# Redesigning a minibinder for a Dietzia DUF559 domain-containing protein

Target, a DUF559 domain-containing protein from Dietzia (possibly just one domain): MSRTALDLARWQHDPLKATMAIDAVCNITNTPVSEVQTYARTTKGLHDYQRAMGLLEHCDYRAGSPRETWLRLIIEDSPLPMPDLQVEISDSASSHIVTADLAYREEKVALHYDGEHHLDREQRDWDSNVTARLFDEGWLDLRITAGMLRDPQTLLRRIAEMLRRQGRTDV

Starting binder, 64 residues: MSEKAKEILEEFKEAVIPIIKAFLDEDGPEDPELEREFHKMLNALREDFRRRLKEEEEAEEEAQ

The predicted pose of the binder on its target:
């Protein structure tokens, strides 16, 4: 799969789509990006090696969908702090509430993409009951849509506002 | 890993590539319906791959 991921990256000139392709292949095949990096470093005559290594620095095989990759890269290219990926959130009794696509653990801000869009999962349910349970534990959540991803400046301002509401002062 | 299991893995790899390419060529991440179909196709493909690989492992154990 490491060769396949690199071939997809080479085929796609758009860096965002190339990163999405690598993440998707690695996620569905459960291949850590470190294996792809090792393959690239040990393969003689690899075409576009420098571009491939540059793309791999931004990849994360835990991204359950290409939209998660898109959201992650929007935040990465901004002044905002980076959230954690695939954050399991539980209540005070250690009962699982939800696994957030991205979350700021200290500020208790969860970011999730609406719907059933994870390559390695059968189904995930994020509804008003989950939001209420998160609120009871001091969490705020943001439901992210495709339209929000197409307007990253507005999305980033909303994330910053949520972080400020939860006590962060440097955003 | 048996030669048959290696063939199953190669078939999986070759089936995944065109699905990912088509999704990205259609700007799928911008379209919720395309994204739902993408996940459905890849999950079905992965489950088929898991089943075939498990059947090969069971057949190999019985032959020994």
């Amino acid at each position: 799969m490491s060769r396949t991921a690199l071939d997809l990256a080479r085929w796609q000139h758009d860096p965002l789509k190339a990163t999405m392709a690598i993440d998707a292949v690695c996620n569905i095949t459960n291949t850590p990006v470190s294996e792809v990096q090792t393959y690239a470093r040990t393969t003689k005559g690899l075409h576009d090696y420098q571009r491939a290594m540059g793309l791999l620095e931004h990849c994360d095989y835990r991204a359950g969908s290409p939209r998660e990759t898109w959201l992650r890269l929007i935040i990465e290219d901004s002044p905002l702090p980076m959230p954690d990926l695939q954050v399991e959130i539980s209540d005070s009794a250690s009962s699982h509430i939800v696994t957030a696509d991205l979350a700021y653990r200290e500020e208790k801000v969860a970011l999730h993409y609406d719907g059933e869009h994870h390559l390695d999962r059968e189904q995930r349910d994020w509804d008003s009951n989950v939001t209420a349970r998160l609120f009871d534990e001091g969490w705020l959540d943001l439901r992210i849509t495709a339209g929000m991803l197409r307007d990253p400046q507005t999305l980033l301002r909303r994330i910053a506002e949520m972080l400020r509401r939860q006590g962060r002062t440097d955003v | 890993m048996s030669e048959k299991a290696k063939e199953i893995l190669e078939e999986f790899k070759e089936a995944v590539i065109p699905i990912i390419k088509a999704f990205l060529d259609e700007d799928g991440p911008e379209d919720p319906e395309l994204e739902r179909e993408f996940h459905k196709m890849l999950n079905a493909l992965r489950e088929d791959f898991r089943r075939r690989l498990k059947e090969e492992e069971e057949a190999e154990e019985e032959a020994q």

The target site combines nonpolar helical residues, including L8, W11, M20, A21, I28, P66 and W70, with positively charged K17 and R67 and loop residues such as M1, S65, H117 and L119. The binder meets it with two helices and their connecting loop.

However plausible they look, all structures and binding effects here are computed, not measured. In each round, a script changes the incumbent, the best design so far.

## Round 1: V16L/H39M

Does V16L/H39M improve predicted binding?

Result: Yes, predicted binding goes up, and this variant becomes the incumbent. In the binder's first helix, L16 keeps valine's contact with target I28 and also reaches M1. In the second, M39 retains target S65 and L119 but gives up histidine's contacts with H117 and H118, including a hydrogen bond to the H117 backbone. Extra nonpolar surface may outweigh that loss, though neither change can take the credit alone.

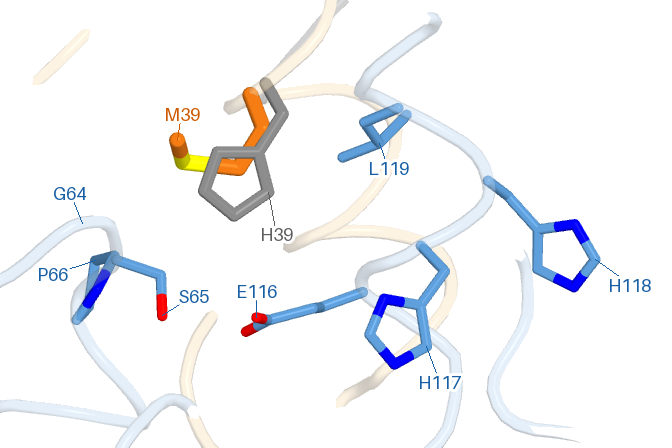
H39M near target S65, H117 and L119, with the old side chain gray, the new one orange and target residues blue. Here and below, any dashes link polar atoms that lie close in one sampled model; some don't hold up in repeat predictions, and the text doesn't count them.

## Round 2: P29Y

Determine whether predicted binding rises after P29Y.

Result: Yes, it rises sharply in the model, and Y29 joins the incumbent. Proline in the binder's loop touches target M20 and W70; tyrosine keeps both and adds K17. A broad ring with a polar tip plausibly suits this mix of greasy and charged neighbours.

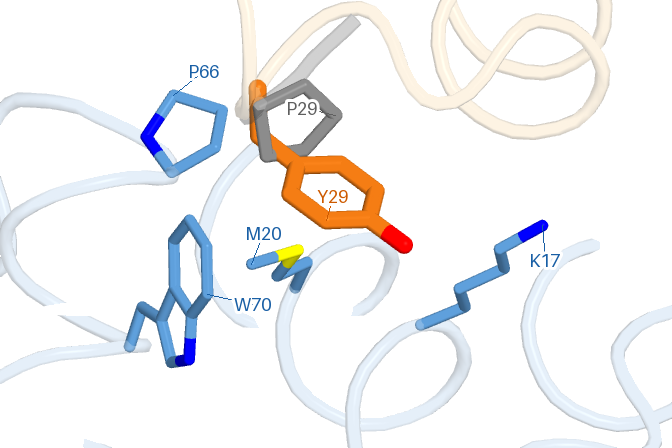
P29Y with target K17, M20, P66 and W70.

## Round 3: Y29F

Predicted weaker or stronger: the binder with Y29F?

Result: Much weaker, by prediction, so Y29 stays. Phenylalanine still lies against target K17, M20 and W70, while several first-helix contacts shift. The missing hydroxyl apparently matters, but no hydrogen bond from it is seen, and the contacts do not explain so large a drop.

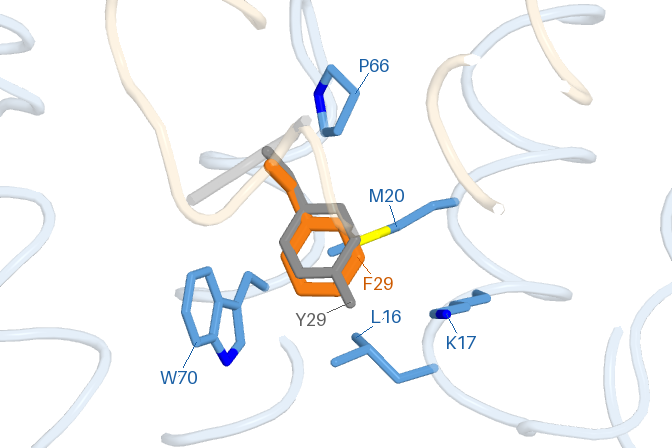
Y29F with target L16, K17, M20, P66 and W70.

## Round 4: I17A/F23M

Would I17A/F23M be a gain or a loss for predicted binding?

Result: A predicted loss, and the incumbent stands. In the first helix, binder I17 touches target T4 and W11, whereas alanine touches only L8. Binder M23 keeps the contact with target P66 but lacks a flat ring. Either change could thin the nonpolar packing.

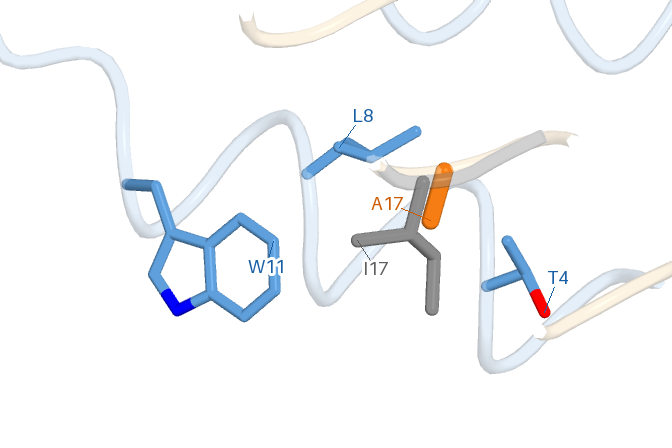
I17A with target T4, L8 and W11.

## Round 5: I17F/F38A

Give a verdict on I17F/F38A: tighter, looser or the same predicted binding?

Result: Looser in the model, so neither change is kept. Binder F17 trades target T4 and W11 for D7 and L8. In the second helix, shrinking binder F38 removes its contact with target P66. A poorly fitting ring, a vacated space or both may be responsible.

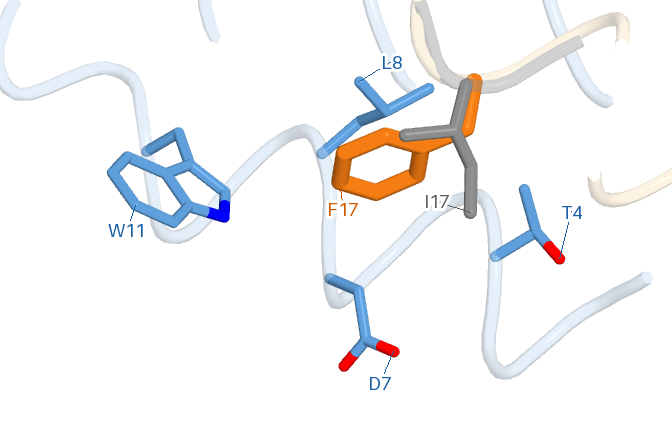
I17F with target T4, D7, L8 and W11.

## Round 6: L24S/Y29I

Would L24S/Y29I be expected to mature affinity?

Result: No, predicted affinity erodes badly, and the pair is dropped. In the incumbent, first-helix L24 nestles among target Q12, K17, M20 and A21, its backbone hydrogen-bonded to K17. The variant has no reliable modelled placement, perhaps because small, polar serine and ringless isoleucine together strip the cover from target K17 and M20.

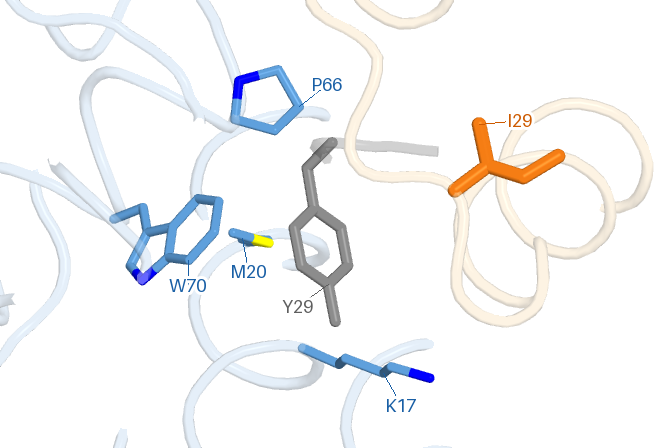
Y29I, laid onto the incumbent's pose, with target K17, M20, P66 and W70.

## Round 7: F23L/Y29T

Does F23L/Y29T improve predicted binding?

Result: No, it is predicted to bind far worse and is set aside. Binder L23 still meets target P66. Binder T29 makes a backbone hydrogen bond to target R67 but loses tyrosine's packing with K17, M20 and W70. Binder E30 leaves target W70 and forms a salt bridge with R150. The new polar contacts seem a poor substitute for the lost packing.

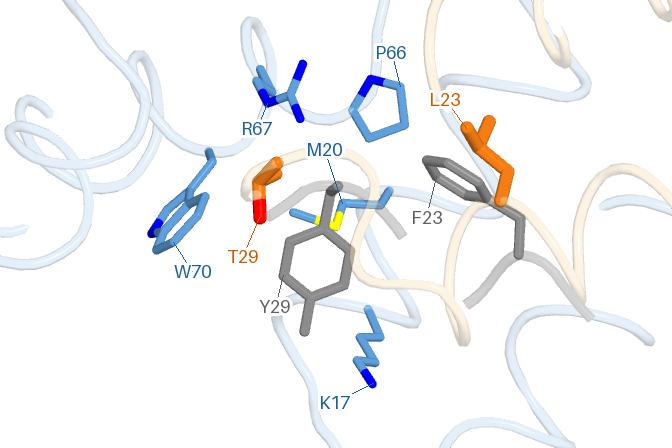
Y29T and F23L with target K17, M20, P66, R67 and W70.

## Round 8: L9I/R36E

Determine whether predicted binding rises after L9I/R36E.

Result: No, the prediction stays about flat, and the incumbent remains. Binder position 9, in the first helix, only grazes target M1 with either side chain. In the second helix, E36 rests against target H117, which arginine hardly reaches. Both positions appear peripheral.

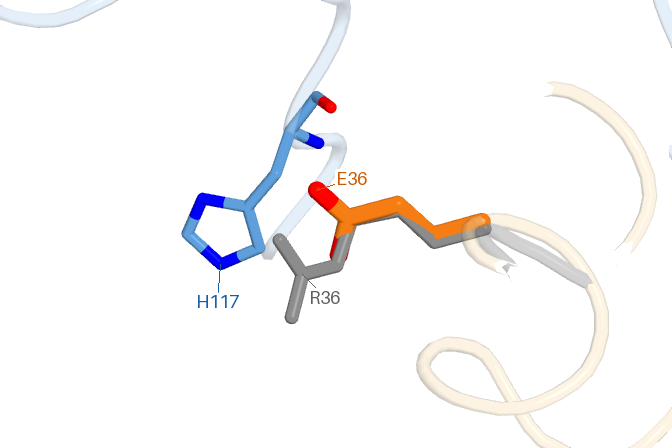
R36E with target H117.

## Round 9: F23L/L24H

Predicted weaker or stronger: the binder with F23L/L24H?

Result: Far weaker in the prediction, so both changes are discarded. The model cannot place this variant with confidence, leaving no new contacts to read. Polar histidine may fit badly where leucine meets target M20 and A21, but the ring against target P66 is lost too.

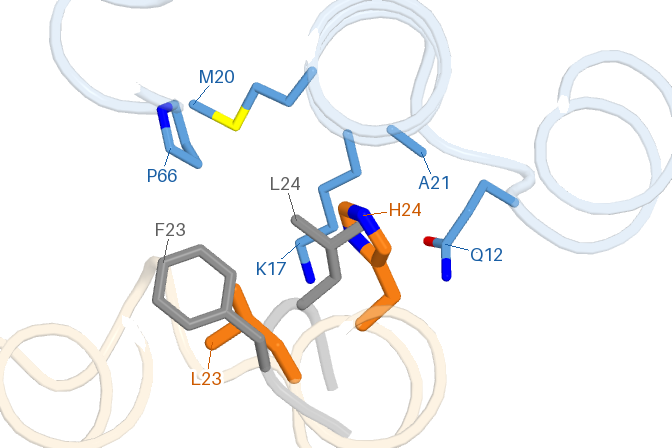
L24H and F23L with target Q12, K17, M20, A21 and P66.

## Round 10: L9F

Would L9F be a gain or a loss for predicted binding?

Result: Neither, according to the model, so L9 stays. Like leucine, the larger phenylalanine merely brushes target M1. Added bulk probably achieves little with so little target surface in reach.

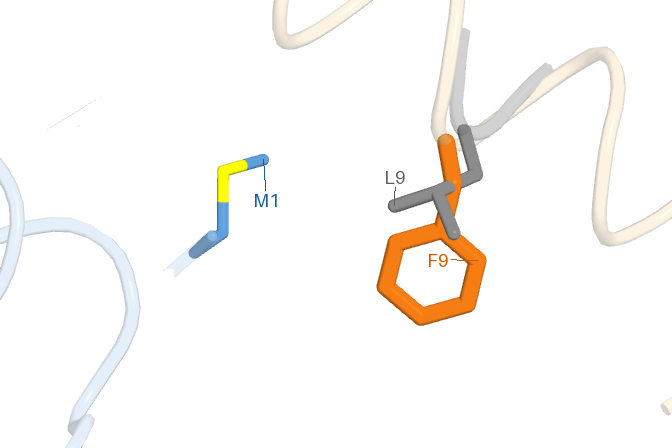
L9F with target M1.

## Round 11: F12L/I20M

Give a verdict on F12L/I20M: tighter, looser or the same predicted binding?

Result: Looser, as modelled, and the incumbent holds. In the first helix, binder L12 keeps target M1 but loses phenylalanine's contact with T29. Binder M20 adds target A24 to isoleucine's L8 and A21. The smaller residue at 12 or the more flexible one at 20 may offset that extra contact.

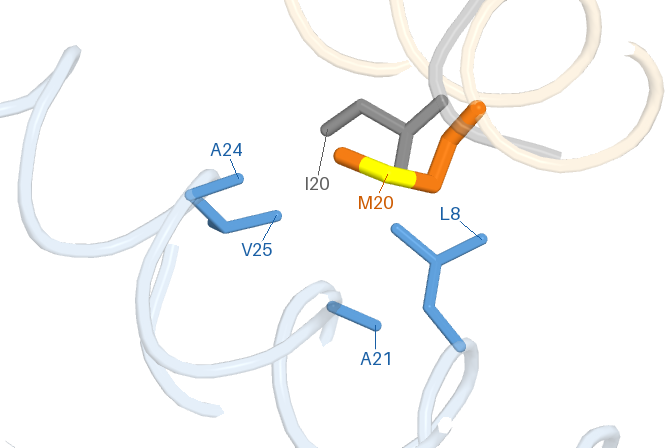
I20M with target L8, A21, A24 and V25.

## Round 12: E35W

Would E35W be expected to mature affinity?

Result: No, predicted affinity falls steeply, so E35 is retained. This second-helix glutamate touches target P66 and R67, forming both a salt bridge with R67 and a hydrogen bond to its backbone. Bulky, uncharged tryptophan yields no dependable pose, suggesting that the acidic side chain anchors the binder.

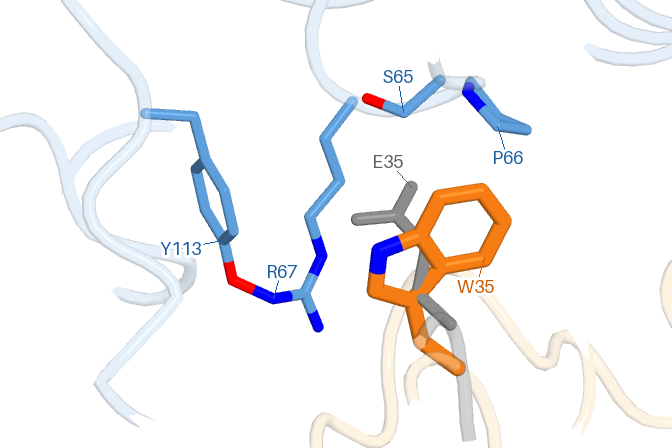
E35W with target S65, P66, R67 and Y113.

## Round 13: I20G/E35G

Does I20G/E35G improve predicted binding?

Result: No, predicted binding is much worse, and the variant is dropped. Its placement is uncertain. The glycines remove the side chains that meet target L8 and A21 and pair with target R67. Glycine also tends to destabilize helices, so the binder's fold may suffer as well.

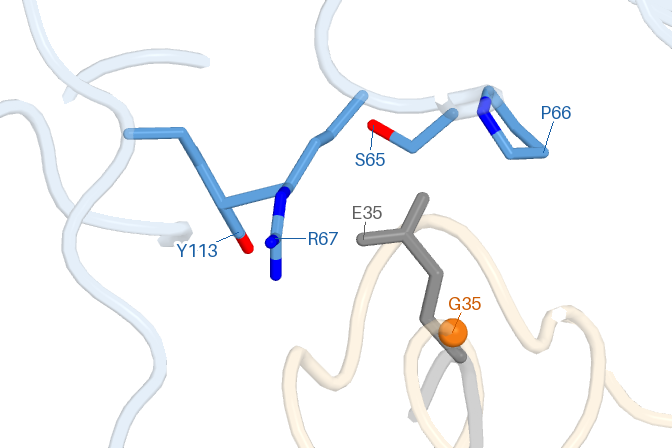
E35G, laid onto the incumbent's pose, with target S65, P66, R67 and Y113.

## Round 14: F12L/L42K

Determine whether predicted binding rises after F12L/L42K.

Result: No, it falls in the model, and neither change carries forward. Binder L12 meets target I28 instead of M1 and T29. In the second helix, K42 keeps leucine's contact with target I28 and adds hydrogen bonds to N27 and the G64 backbone. Partly burying a charge may be costly, although F12L, shared with round 11, is also a suspect.

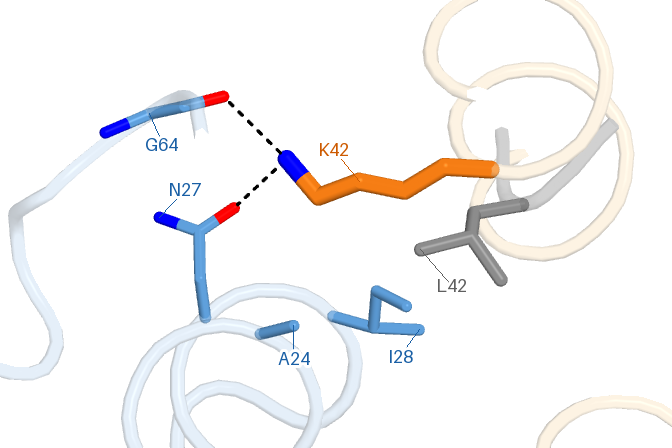
L42K with target A24, N27, I28 and G64.

## Round 15: L16A/D25Y

Predicted weaker or stronger: the binder with L16A/D25Y?

Result: Predicted to be much weaker, leaving the incumbent in place. Binder A16 loses target M1 and scarcely reaches I28. Later in that helix, D25 only skims target Q12 and K17, and tyrosine finds no lasting contact. Lost nonpolar packing is a likely cause, though the two changes cannot be separated.

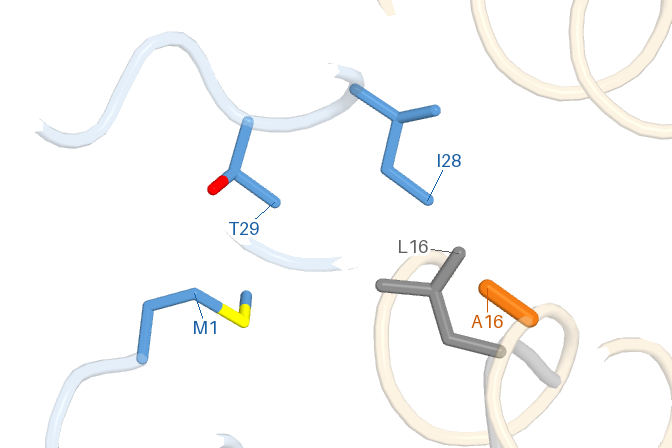
L16A with target M1, I28 and T29.

## Round 16: K13L/N43Y

Would K13L/N43Y be a gain or a loss for predicted binding?

Result: A predicted gain, and this variant becomes the incumbent. First-helix L13 replaces a charged side chain against target M1, while binder F12 and L16 lose touch with that methionine. Second-helix Y43 settles against target I28, which asparagine only brushes. Both changes plausibly suit their nonpolar partners, and their shares are unknown.

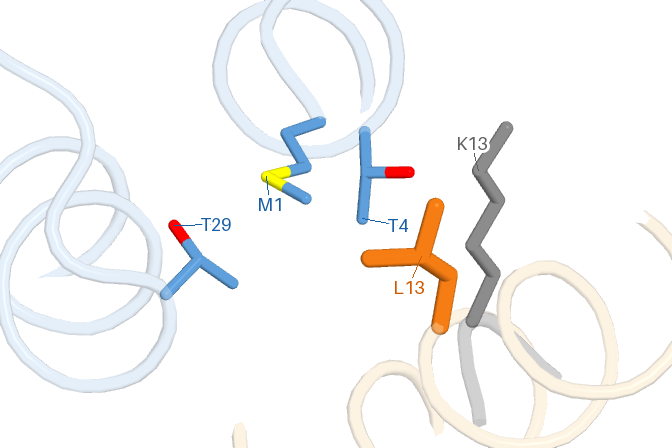
K13L with target M1, T4 and T29.

## Round 17: F23Y/Y29L

Give a verdict on F23Y/Y29L: tighter, looser or the same predicted binding?

Result: Much looser by prediction, so the pair is rejected. Binder Y23 stays on target P66. Binder L29 keeps target M20 and gains a backbone hydrogen bond to R67, but loses K17 and W70. The salt bridge from binder D27 to target K17 also disappears, suggesting that Y29 helps organize the loop.

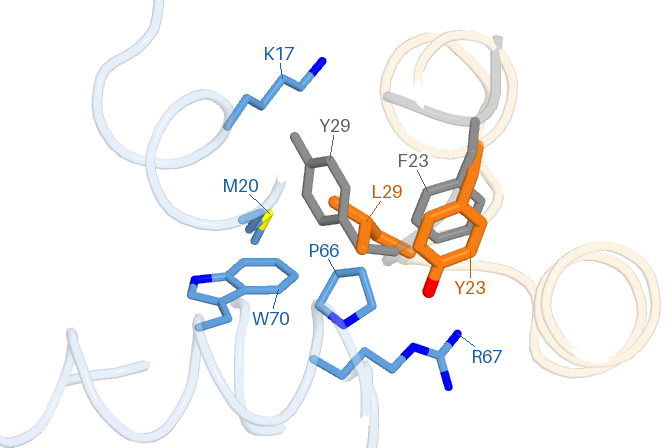
Y29L and F23Y with target K17, M20, P66, R67 and W70.

## Round 18: L13P/Y43F

Would L13P/Y43F be expected to mature affinity?

Result: No, predicted affinity declines, and L13 and Y43 remain. Binder P13 keeps target M1 and adds T4, but proline can distort a helix. Binder F43 retains only a glancing contact with target I28. Either effect could account for the decline.

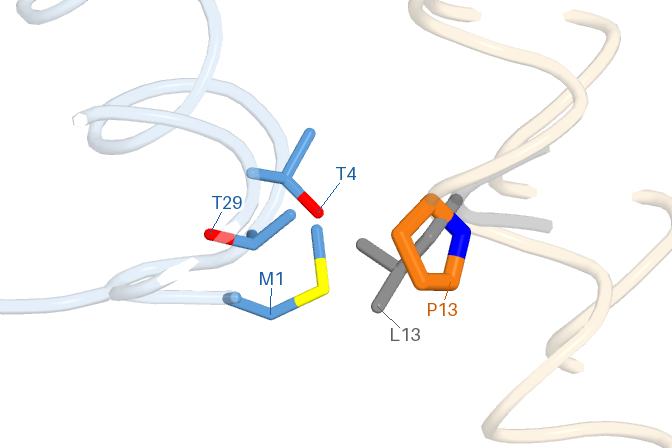
L13P with target M1, T4 and T29.

## Round 19: F23G

Does F23G improve predicted binding?

Result: No, the model has it binding far worse, so F23 stays. Glycine loses the ring's contact with target P66, and neighbouring binder L24 loses target Q12. Missing packing and a more flexible helix end probably both contribute.

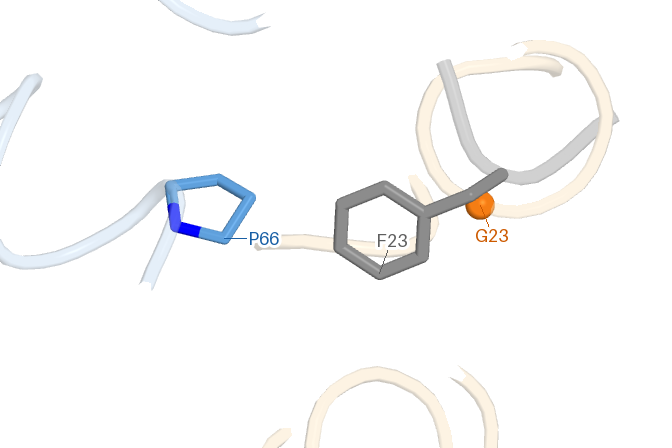
F23G with target P66.

## The design with K13L/V16L/P29Y/H39M/N43Y

The best design comes from round 16 and also carries the changes from rounds 1 and 2. It is predicted to bind far better than the start, with a confidently modelled interface.

Final binder: MSEKAKEILEEFLEALIPIIKAFLDEDGYEDPELEREFMKMLYALREDFRRRLKEEEEAEEEAQ

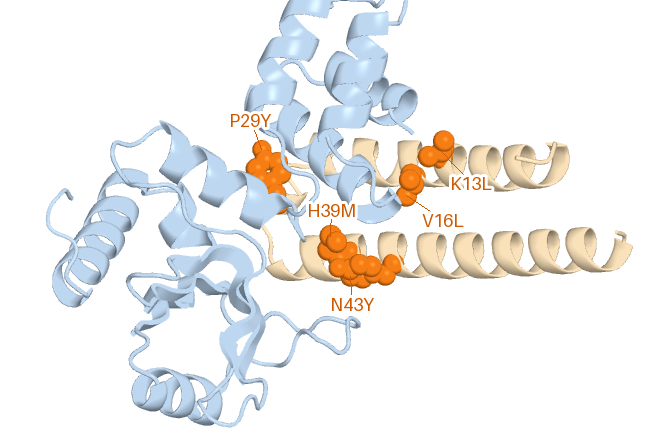
The whole final complex, with the target pale blue, the binder pale orange and side chains that differ from the start as orange spheres.

## What this target wants

The predictions favor tyrosine at binder position 29 against target K17, M20 and W70, glutamate at 35 paired with target R67, and a substantial side chain at 23, best as phenylalanine, against target P66. Single changes support each of these.

Paired changes give less certain support for a nonpolar face along the first helix: binder F12 on target T29, L13 on M1, L16 on I28, I17 on T4, L8 and W11, I20 on L8 and A21, and L24 on M20 and A21. In the second helix, the favored design places F38 on target P66, M39 on S65, and L42 and Y43 on I28. Binder positions 9 and 36 appear tolerant.

The predictions argue against replacing binder Y29, even with phenylalanine, or removing the acid at 35. They also discourage shrinking packed side chains, putting glycine or proline at helical contact positions, and adding polarity at binder positions 24 or 42. New hydrogen bonds alone do not guarantee better predicted binding.